Student: A histidine sits among the helical residues of this site on the spore coat protein from Desulfosporosinus. The target sequence is: MPVPNQSLTPYELVELHELLSMEVMEMKKLRSSSTTLPEGSQLASYIDDVVKTKEQHIGELKQFISSGVLQ

The binder is an antibody Fv, which starts as: VH: QVQLVQSGAEVKKPGASVKVSCKASGYTFAGNKMHWVRQAPGQGLEWMGYIFPAPSYTKYNEKFKGKATMTSDTSASTAYMELSSLRSDDTAVYYCAREPEDGVSPLDYWGQGTTVTVSS VL: DIVMTQSPSTLSASVGDRVTITCKASQSIAIILAWYQQKPGKAPKLLISDANILESGVPSRFSGSGSGTEFTLTISSLQPDDFATYFCQQDYSAPRTFGQGTKLEIK

Structure prediction before any mutation:
């Protein structure tokens, strides 16, 4: 069984950047949707929470990509 | 402080090629996409494509496939764009511009532009 | 391709005026729109990202709004330094496209 390489392959790196772009796109769509909702509504609050969780995940993904580029 | 410094103006004849450089400083070059945008005289801005320096991944506007070739040298923190088979309608100012490493972002820093003039 | 259409193409105004420039997208781009300022002989400068987020160092008299297909850039009290050409740009779908520009001139 080969030991996993800590370095990302060029293919894996491209796929992770595409995933990052998709996650950022989804986050921005959610922000757009929440601006049309009454401030303080349950739905607006839920969407804000989902956006915050996505922001954290996006940050972690960026850090993972950056560490995988450095050899 | 982020800075993008482009190579100087070029005058070329039809059929020639030109290679424009964009030297980056003040940030991690490999971690950020570098875009190329052109502006023909008296015209608006037109997106040409980008290069991601590591792993040297490129994405082109279909309009410029076959015309433009984007490369980079990460050890020199420099992006390049070569234009081939120049015609008079390739006369424009060519800008490099950075997209920060955060997925979908606008172009936050721009080079000063390189004027390419194609005339017989 | 997503077509970005700005209006007006040219706007004449005086120092102190409130000006509004609009940008329409041919399809929804959510909030994924930027505004740039360009002075003659200079590179564009990023003013606003994500429709309404002011970039660092940009004066607070600039503001943006909109979502979906219709966006505005507003300068609340026009200053001499604000006479320039303004472009909107969408990042929603490749190819990234710019509006044709709005030239803001002194009256």
């Amino acid at each position: 069984m080969p030991v996993p390489n800590q370095s990302l392959t060029p293919y894996e790196l491209v796929e992770l950047h595409e995933l990052l772009s998709m996650e950022v796109m989804e986050m921005k769509k959610l922000r757009s949707s929440s601006t049309t909702l009454p401030e303080g509504s349950q739905l607006a609050s839920y969407i804000d929470d989902v956006v915050k969780t996505k922001e954290q995940h996006i940050g972690e993904l960026k850090q993972f990509i950056s560490s995988g580029v450095l050899q | 402080q982020v800075q993008l410094v482009q190579s100087g103006a070029e005058v070329k004849k039809p059929g020639a090629s030109v290679k424009v450089s964009c030297k980056a400083s003040g940030y991690t070059f490999a971690g950020n996409k570098m875009h190329w945008v052109r502006q023909a005289p008296g015209q608006g801005l037109e997106w040409m494509g980008y290069i991601f320096p590591a792993p040297s991944y490129t994405k082109y506007n279909e309009k410029f496939k076959g015309k433009a070739t984007m490369t980079s040298d990460t050890s020199a923190s420099t992006a390049y764009m070569e234009l081939s088979s120049l015609r008079s309608d390739d006369t424009a100012v060519y800008y490099c511009a950075r997209e920060p490493e955060d997925g979908v972002s606008p172009l936050d820093y721009w080079g000063q532009g390189t004027t390419v003039t194609v005339s017989s | 391709d997503i077509v970005m259409t700005q209006s007006p193409s040219t706007l004449s105004a005086s120092v102190g005026d409130r000006v509004t420039i609009t940008c329409k997208a041919s399809q929804s781009i959510a909030i994924i729109l930027a505004w740039y300022q360009q002075k003659p002989g200079k590179a564009p400068k990023l003013l606003i990202s994500d429709a309404n987020i002011l970039e660092s160092g940009v004066p607070s008299r600039f503001s943006g709004s909109g979502s979906g297909t219709e966006f505005t850039l507003t300068i609340s009290s026009l200053q001499p330094d604000d006479f320039a050409t303004y472009f909107c740009q969408q990042d929603y779908s490749a190819p990234r496209t710019f509006g044709q520009g709005t030239k803001l001139e002194i009256k």

How do the two meet?

Tutor: All structures and binding effects here are computed predictions, and none is measured. Numbering runs sequentially along each chain, without an antibody scheme. The histidine, target His17, lies against VH Phe52 in CDR-H2. VH Val104 in CDR-H3 rests on target Ser21, Val24 and Met25, while the VL loops cover target Met25, Lys28 and Lys29.

Student: VL Ile32, in CDR-L1, lies against target Met25 and Lys28. Is binding up, down or flat after VL I32D?

Tutor: Far down, by prediction, so the start remains the working design. The mutant cannot be placed reliably on the target, leaving no new contacts to read. A short, charged aspartate probably makes a poor substitute for a hydrocarbon side chain against methionine, even with a lysine nearby.

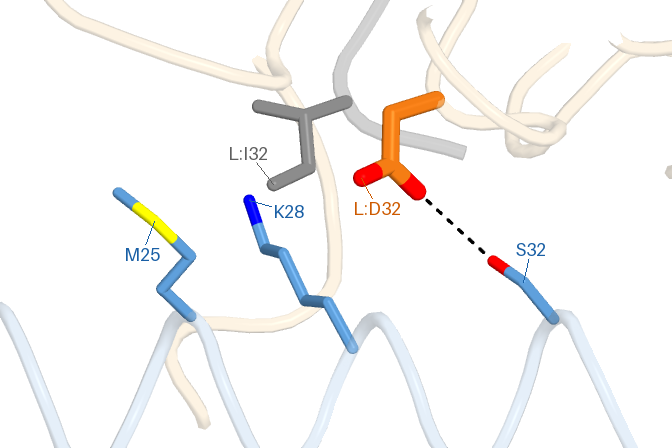
VL I32D beside target Met25, Lys28 and Ser32, with the old side chain gray, the new one orange and target residues blue. In every panel, a dashed line is a polar contact in that particular model; a bond that most other predictions lack is treated as absent in the text.

Student: VL Tyr92, in CDR-L3, contacts target Met25 and Lys29. True or false: VL Y92R would outperform the working design.

Tutor: False, it is predicted to underperform, and tyrosine stays. Arginine still meets target Met25, but brings its positive charge close to target Lys29. Repulsion between them is a likely cost.

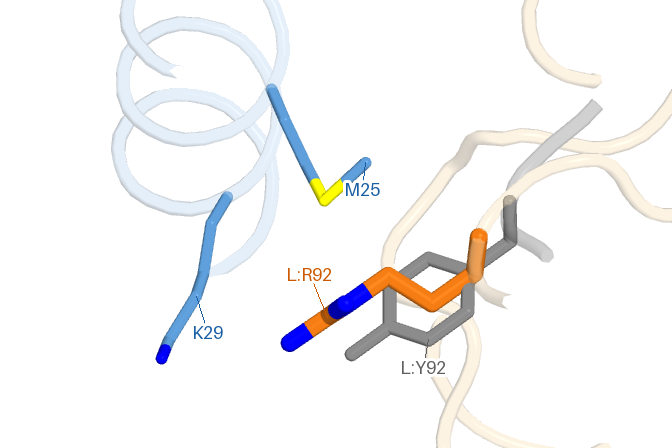
VL Y92R with target Met25 and Lys29.

Student: VH Phe52 rests on target His17, and VH Glu101 in CDR-H3 only grazes target Lys62 and Ser66. Which direction does binding move with VH F52L + VH E101M?

Tutor: Upward in the prediction, and both mutations enter the working design. Leucine keeps the histidine contact, while methionine settles against target His17, Lys62, Ile65 and Ser66. A flexible, nonpolar chain plausibly fills that patch better than a carboxylate that prefers water, though neither mutation can be credited alone.

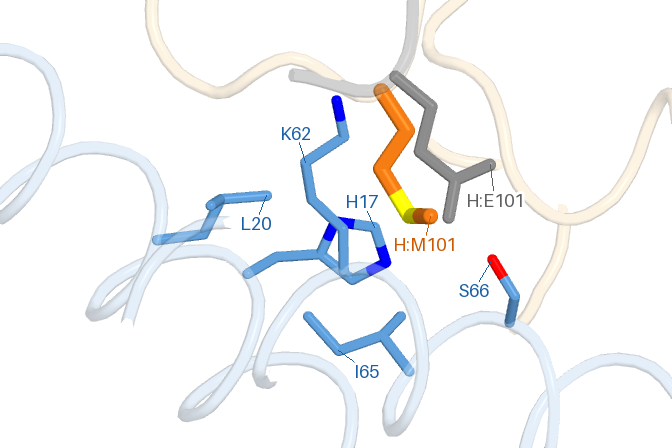
VH E101M among target His17, Leu20, Lys62, Ile65 and Ser66.

Student: VH Met101 now occupies that patch, and VL Asp91 in CDR-L3 hardly reaches target Met25. What is the verdict on VH M101Q + VL D91W: tighter, looser or the same?

Tutor: Looser, as modelled, so neither is kept. Glutamine hydrogen-bonds to target Ser66 but gives up methionine's packing. Tryptophan only skims target Met25 and Lys28, and neighbouring VL Tyr92 loses its contact with that Met25. Lost nonpolar contact at either site could be responsible.

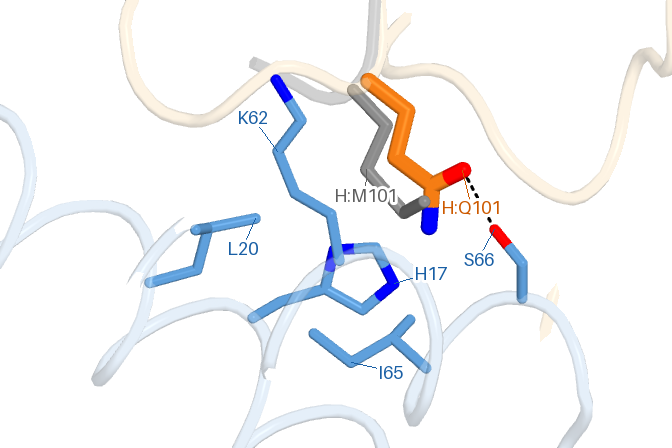
VH M101Q with target His17, Leu20, Lys62, Ile65 and Ser66.

Student: VH Leu52 contacts target His17, and VL Tyr92 contacts target Met25 and Lys29. After VH L52Q + VL Y92M, does the binder attach better than before?

Tutor: No, it is expected to attach far less well, and the pair is dropped. Glutamine scarcely meets target His17, and methionine keeps target Lys29 but misses Met25. Elsewhere, VH Thr28 gains contact with target Leu70, and VH Asp102 with target Lys62. Those gains apparently cannot offset thinner packing at the mutated sites.

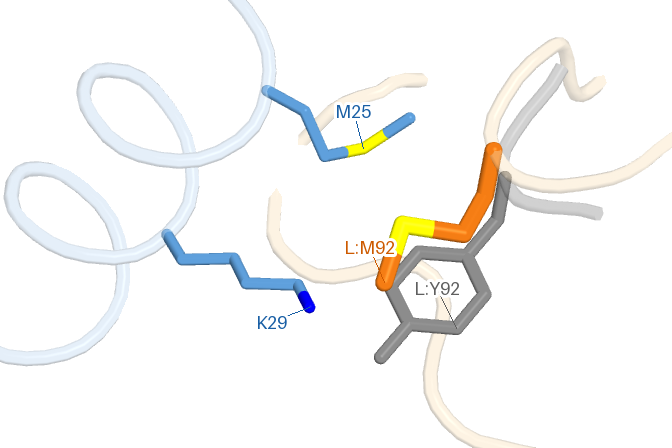
VL Y92M beside target Met25 and Lys29.

Student: VL Asp91 still makes only glancing contact with target Met25. Up, down or flat after VL D91Y?

Tutor: Predicted binding is up, and VL Tyr91 joins the working design. Tyrosine merely brushes target Met25 and Lys28, so the contacts do not explain the gain. Removing a charge or supporting nearby loops might help, but that is conjecture.

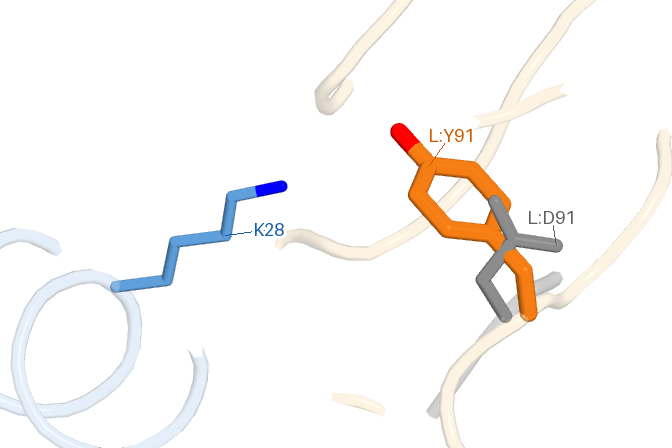
VL D91Y near target Lys28.

Student: VL Ala94, in CDR-L3, has no consistent contact with the target. True or false: the VL A94Y mutant would beat the working design.

Tutor: False, the two roughly tie in the prediction, and alanine stays. Tyrosine finds no steady partner either, so its ring presumably adds nothing to the interface.

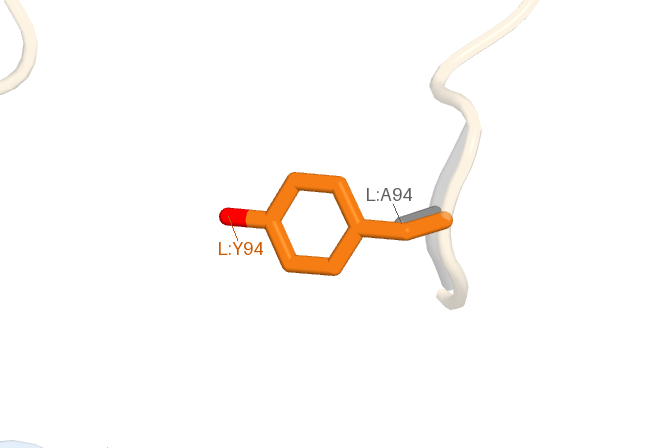
VL A94Y, with no target residue close enough to be drawn.

Student: VH Gly31, in CDR-H1, lightly touches target His17 and Val69. Which way does binding move with VH G31S?

Tutor: Nowhere much; computed binding stays about flat, and glycine remains. Serine does rest against target Val69, but such a small polar group probably buries too little surface to matter.

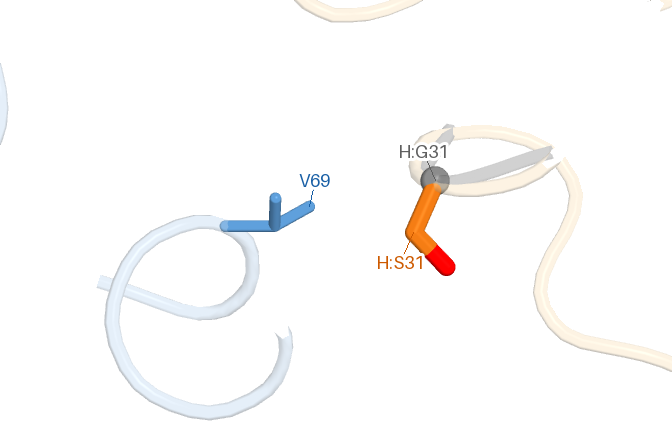
VH G31S beside target Val69.

Student: VH Leu52 lies on target His17. VL Tyr92 lies on target Met25 and Lys29, and now also hydrogen-bonds to that lysine. Tighter, looser or the same with VH L52E + VL Y92L?

Tutor: Far looser, the prediction says, and neither is carried forward. No dependable bound arrangement emerges, so any reason is inferred from the old contacts. Glutamate puts a charge where nonpolar side chains have fitted, and leucine lacks tyrosine's ring and hydroxyl. Their shares of the loss cannot be separated.

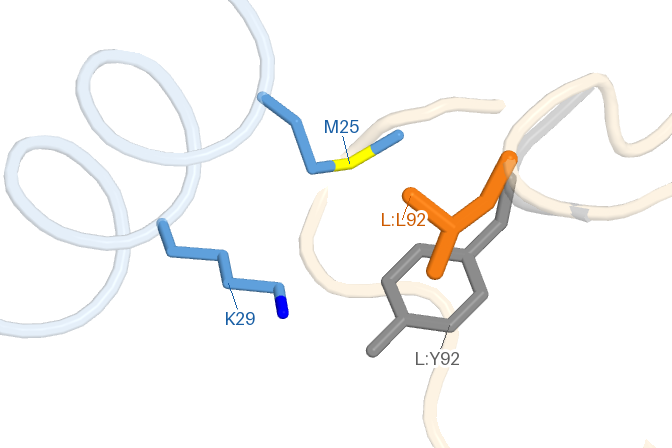
VL Y92L, laid onto the earlier design's pose, with target Met25 and Lys29.

Student: VH Ala30 in CDR-H1 grazes target Val69, and VL Ala30 in CDR-L1 grazes target Lys29 and Ser32. Does the binder attach better after VH A30Y + VL A30Y?

Tutor: No, it is predicted to attach about as before, so both alanines remain. Each tyrosine makes fuller contact with the residues its alanine only approached. These positions may be exposed enough that extra contact just repays the cost of holding a large side chain still.

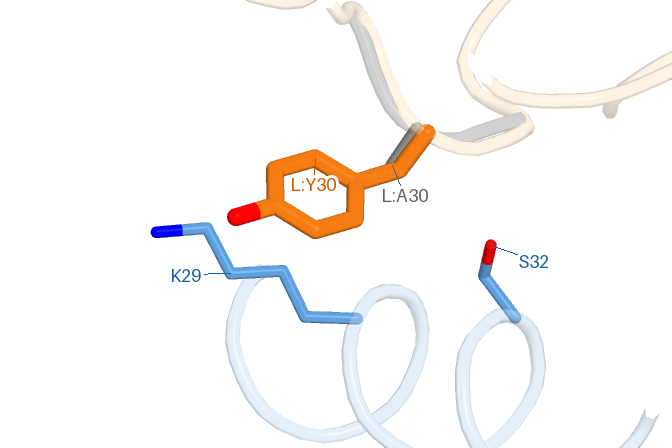
VL A30Y with target Lys29 and Ser32.

Student: In CDR-H3, VH Met101 sits against target His17, Lys62 and Ile65, and the backbone of VH Gly103 hydrogen-bonds to target Ser21. Up, down or flat after VH M101G + VH G103M?

Tutor: Sharply down, as computed, and the working design stands. VH Gly101 retains only a faint touch on target Lys62. VH Met103 reaches target His17 and Leu20, but the backbone hydrogen bond is gone. Moving the methionine along the loop probably vacates one patch while disturbing a turn that suits glycine.

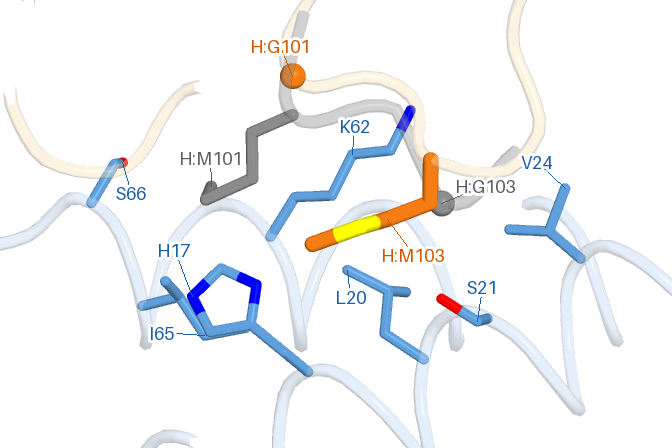
VH M101G + VH G103M amid target His17, Leu20, Ser21, Lys62 and Ile65.

Student: VL Asp50, in CDR-L2, lies against target Lys28 and forms a salt bridge with it. VL Tyr91 brushes target Met25 and Lys28. True or false: VL D50S + VL Y91P would outperform the working design.

Tutor: False, it is expected to underperform and is set aside. Serine hydrogen-bonds to target Lys28 without pairing its charge, and proline has no lasting target contact. The missing salt bridge may matter, as may losing tyrosine or constraining the loop with proline.

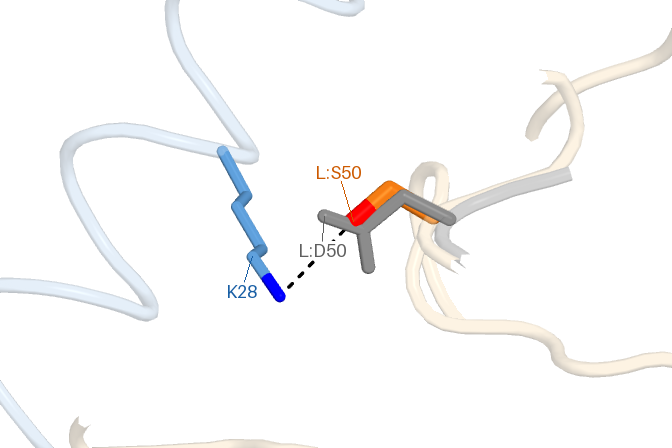
VL D50S beside target Lys28.

Student: VH Gly31 only skims target His17 and Val69, and VH Ala54 in CDR-H2 does the same with target Leu13 and His17. Which direction does binding take with VH G31L + VH A54I?

Tutor: Upward, by prediction, and both join the working design. Leucine lies across target Ser66, Val69 and Leu70, and isoleucine also meets that valine. Together they probably bury a hydrophobic patch that the smaller residues leave open, though their separate contributions are unknown.

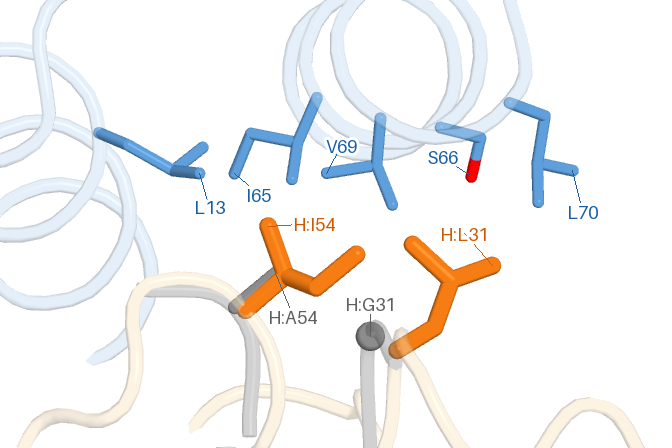
VH G31L + VH A54I with target Leu13, Ile65, Ser66, Val69 and Leu70.

Student: VH Pro55, in CDR-H2, nestles against target Pro10, Leu13 and Val14, while VL Ile32 contacts target Met25 and Lys28. What is the verdict on VH P55F + VL I32Y: tighter, looser or the same?

Tutor: Much looser in the prediction, so both are left out. The mutant's placement is too uncertain to assign contacts. Aromatic rings may crowd sites that are already snug, and losing proline may reshape its loop. Either mutation could account for the drop.

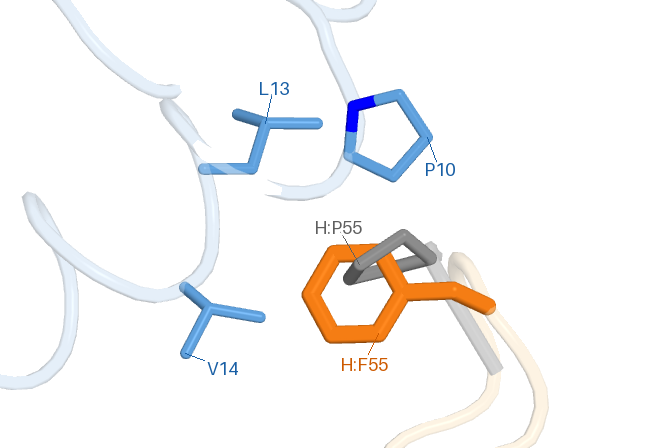
VH P55F with target Pro10, Leu13 and Val14.

Student: In CDR-H2, VH Ile54 contacts target Val69, and VH Tyr57 contacts target Val14. After VH I54V + VH Y57W, does the binder attach better?

Tutor: No, modelled binding is about as before, and the working design is unchanged. Valine still meets target Val69, while tryptophan covers target Val14 and extends to Glu18. Both mutations preserve the character of the side chain, which probably explains the tie.

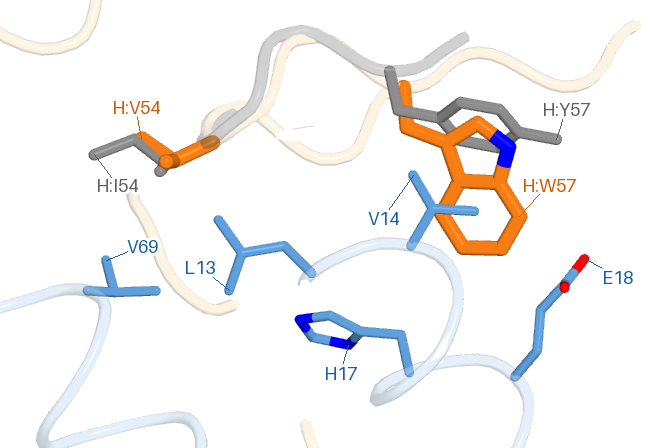
VH I54V + VH Y57W near target Leu13, Val14, His17, Glu18 and Val69.

Student: Which design ranks highest overall?

Tutor: The one carrying VH G31L + F52L + A54I + E101M and VL D91Y. It is predicted to bind far better than the start, with a confidently modelled interface. Its sequence is: VH: QVQLVQSGAEVKKPGASVKVSCKASGYTFALNKMHWVRQAPGQGLEWMGYILPIPSYTKYNEKFKGKATMTSDTSASTAYMELSSLRSDDTAVYYCAREPMDGVSPLDYWGQGTTVTVSS VL: DIVMTQSPSTLSASVGDRVTITCKASQSIAIILAWYQQKPGKAPKLLISDANILESGVPSRFSGSGSGTEFTLTISSLQPDDFATYFCQQYYSAPRTFGQGTKLEIK

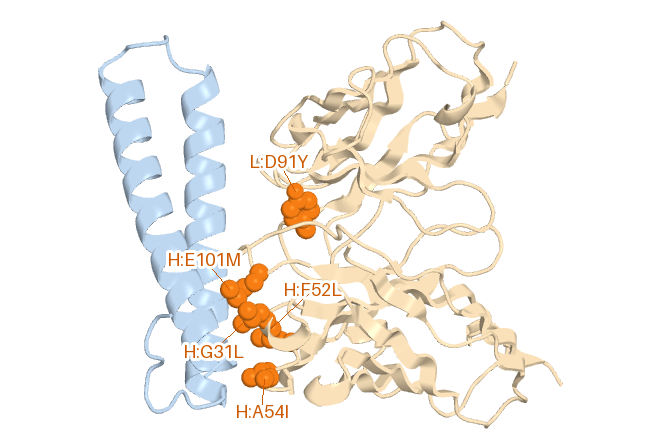
The whole final complex, with the target pale blue, the binder pale orange and side chains that differ from the start as orange spheres.

Student: What does this target want from a binder?

Tutor: The predictions favor nonpolar side chains fitted to its helices. In VH, that means Met101 against target His17, Lys62 and Ile65, Leu52 on the same histidine, and aliphatic residues at 31 and 54 around target Val69. VH Pro55 and an aromatic at VH 57 cover the area around target Val14. VH Val104, VL Ile32 and VL Tyr92 surround target Met25, and tyrosine is preferred to aspartate at VL 91, for unclear reasons.

The favored polar contacts have specific partners. VL Asp50 pairs with target Lys28, and VH Asp102 with target Lys62. VL Tyr92 hydrogen-bonds to target Lys29, and the backbones of VH Gly103 and Val104 to target Ser21 and Lys28 respectively.

The predictions argue against aspartate at VL 32 and a positive charge at VL 92. On the less direct evidence of paired mutations, they also disfavor polar residues at VH 52, giving up the packing at VH 101 or the salt bridge at VL 50, and large rings at VH 55 and VL 32. Extra bulk at VL 94, or at position 30 of both chains, brings no clear predicted benefit.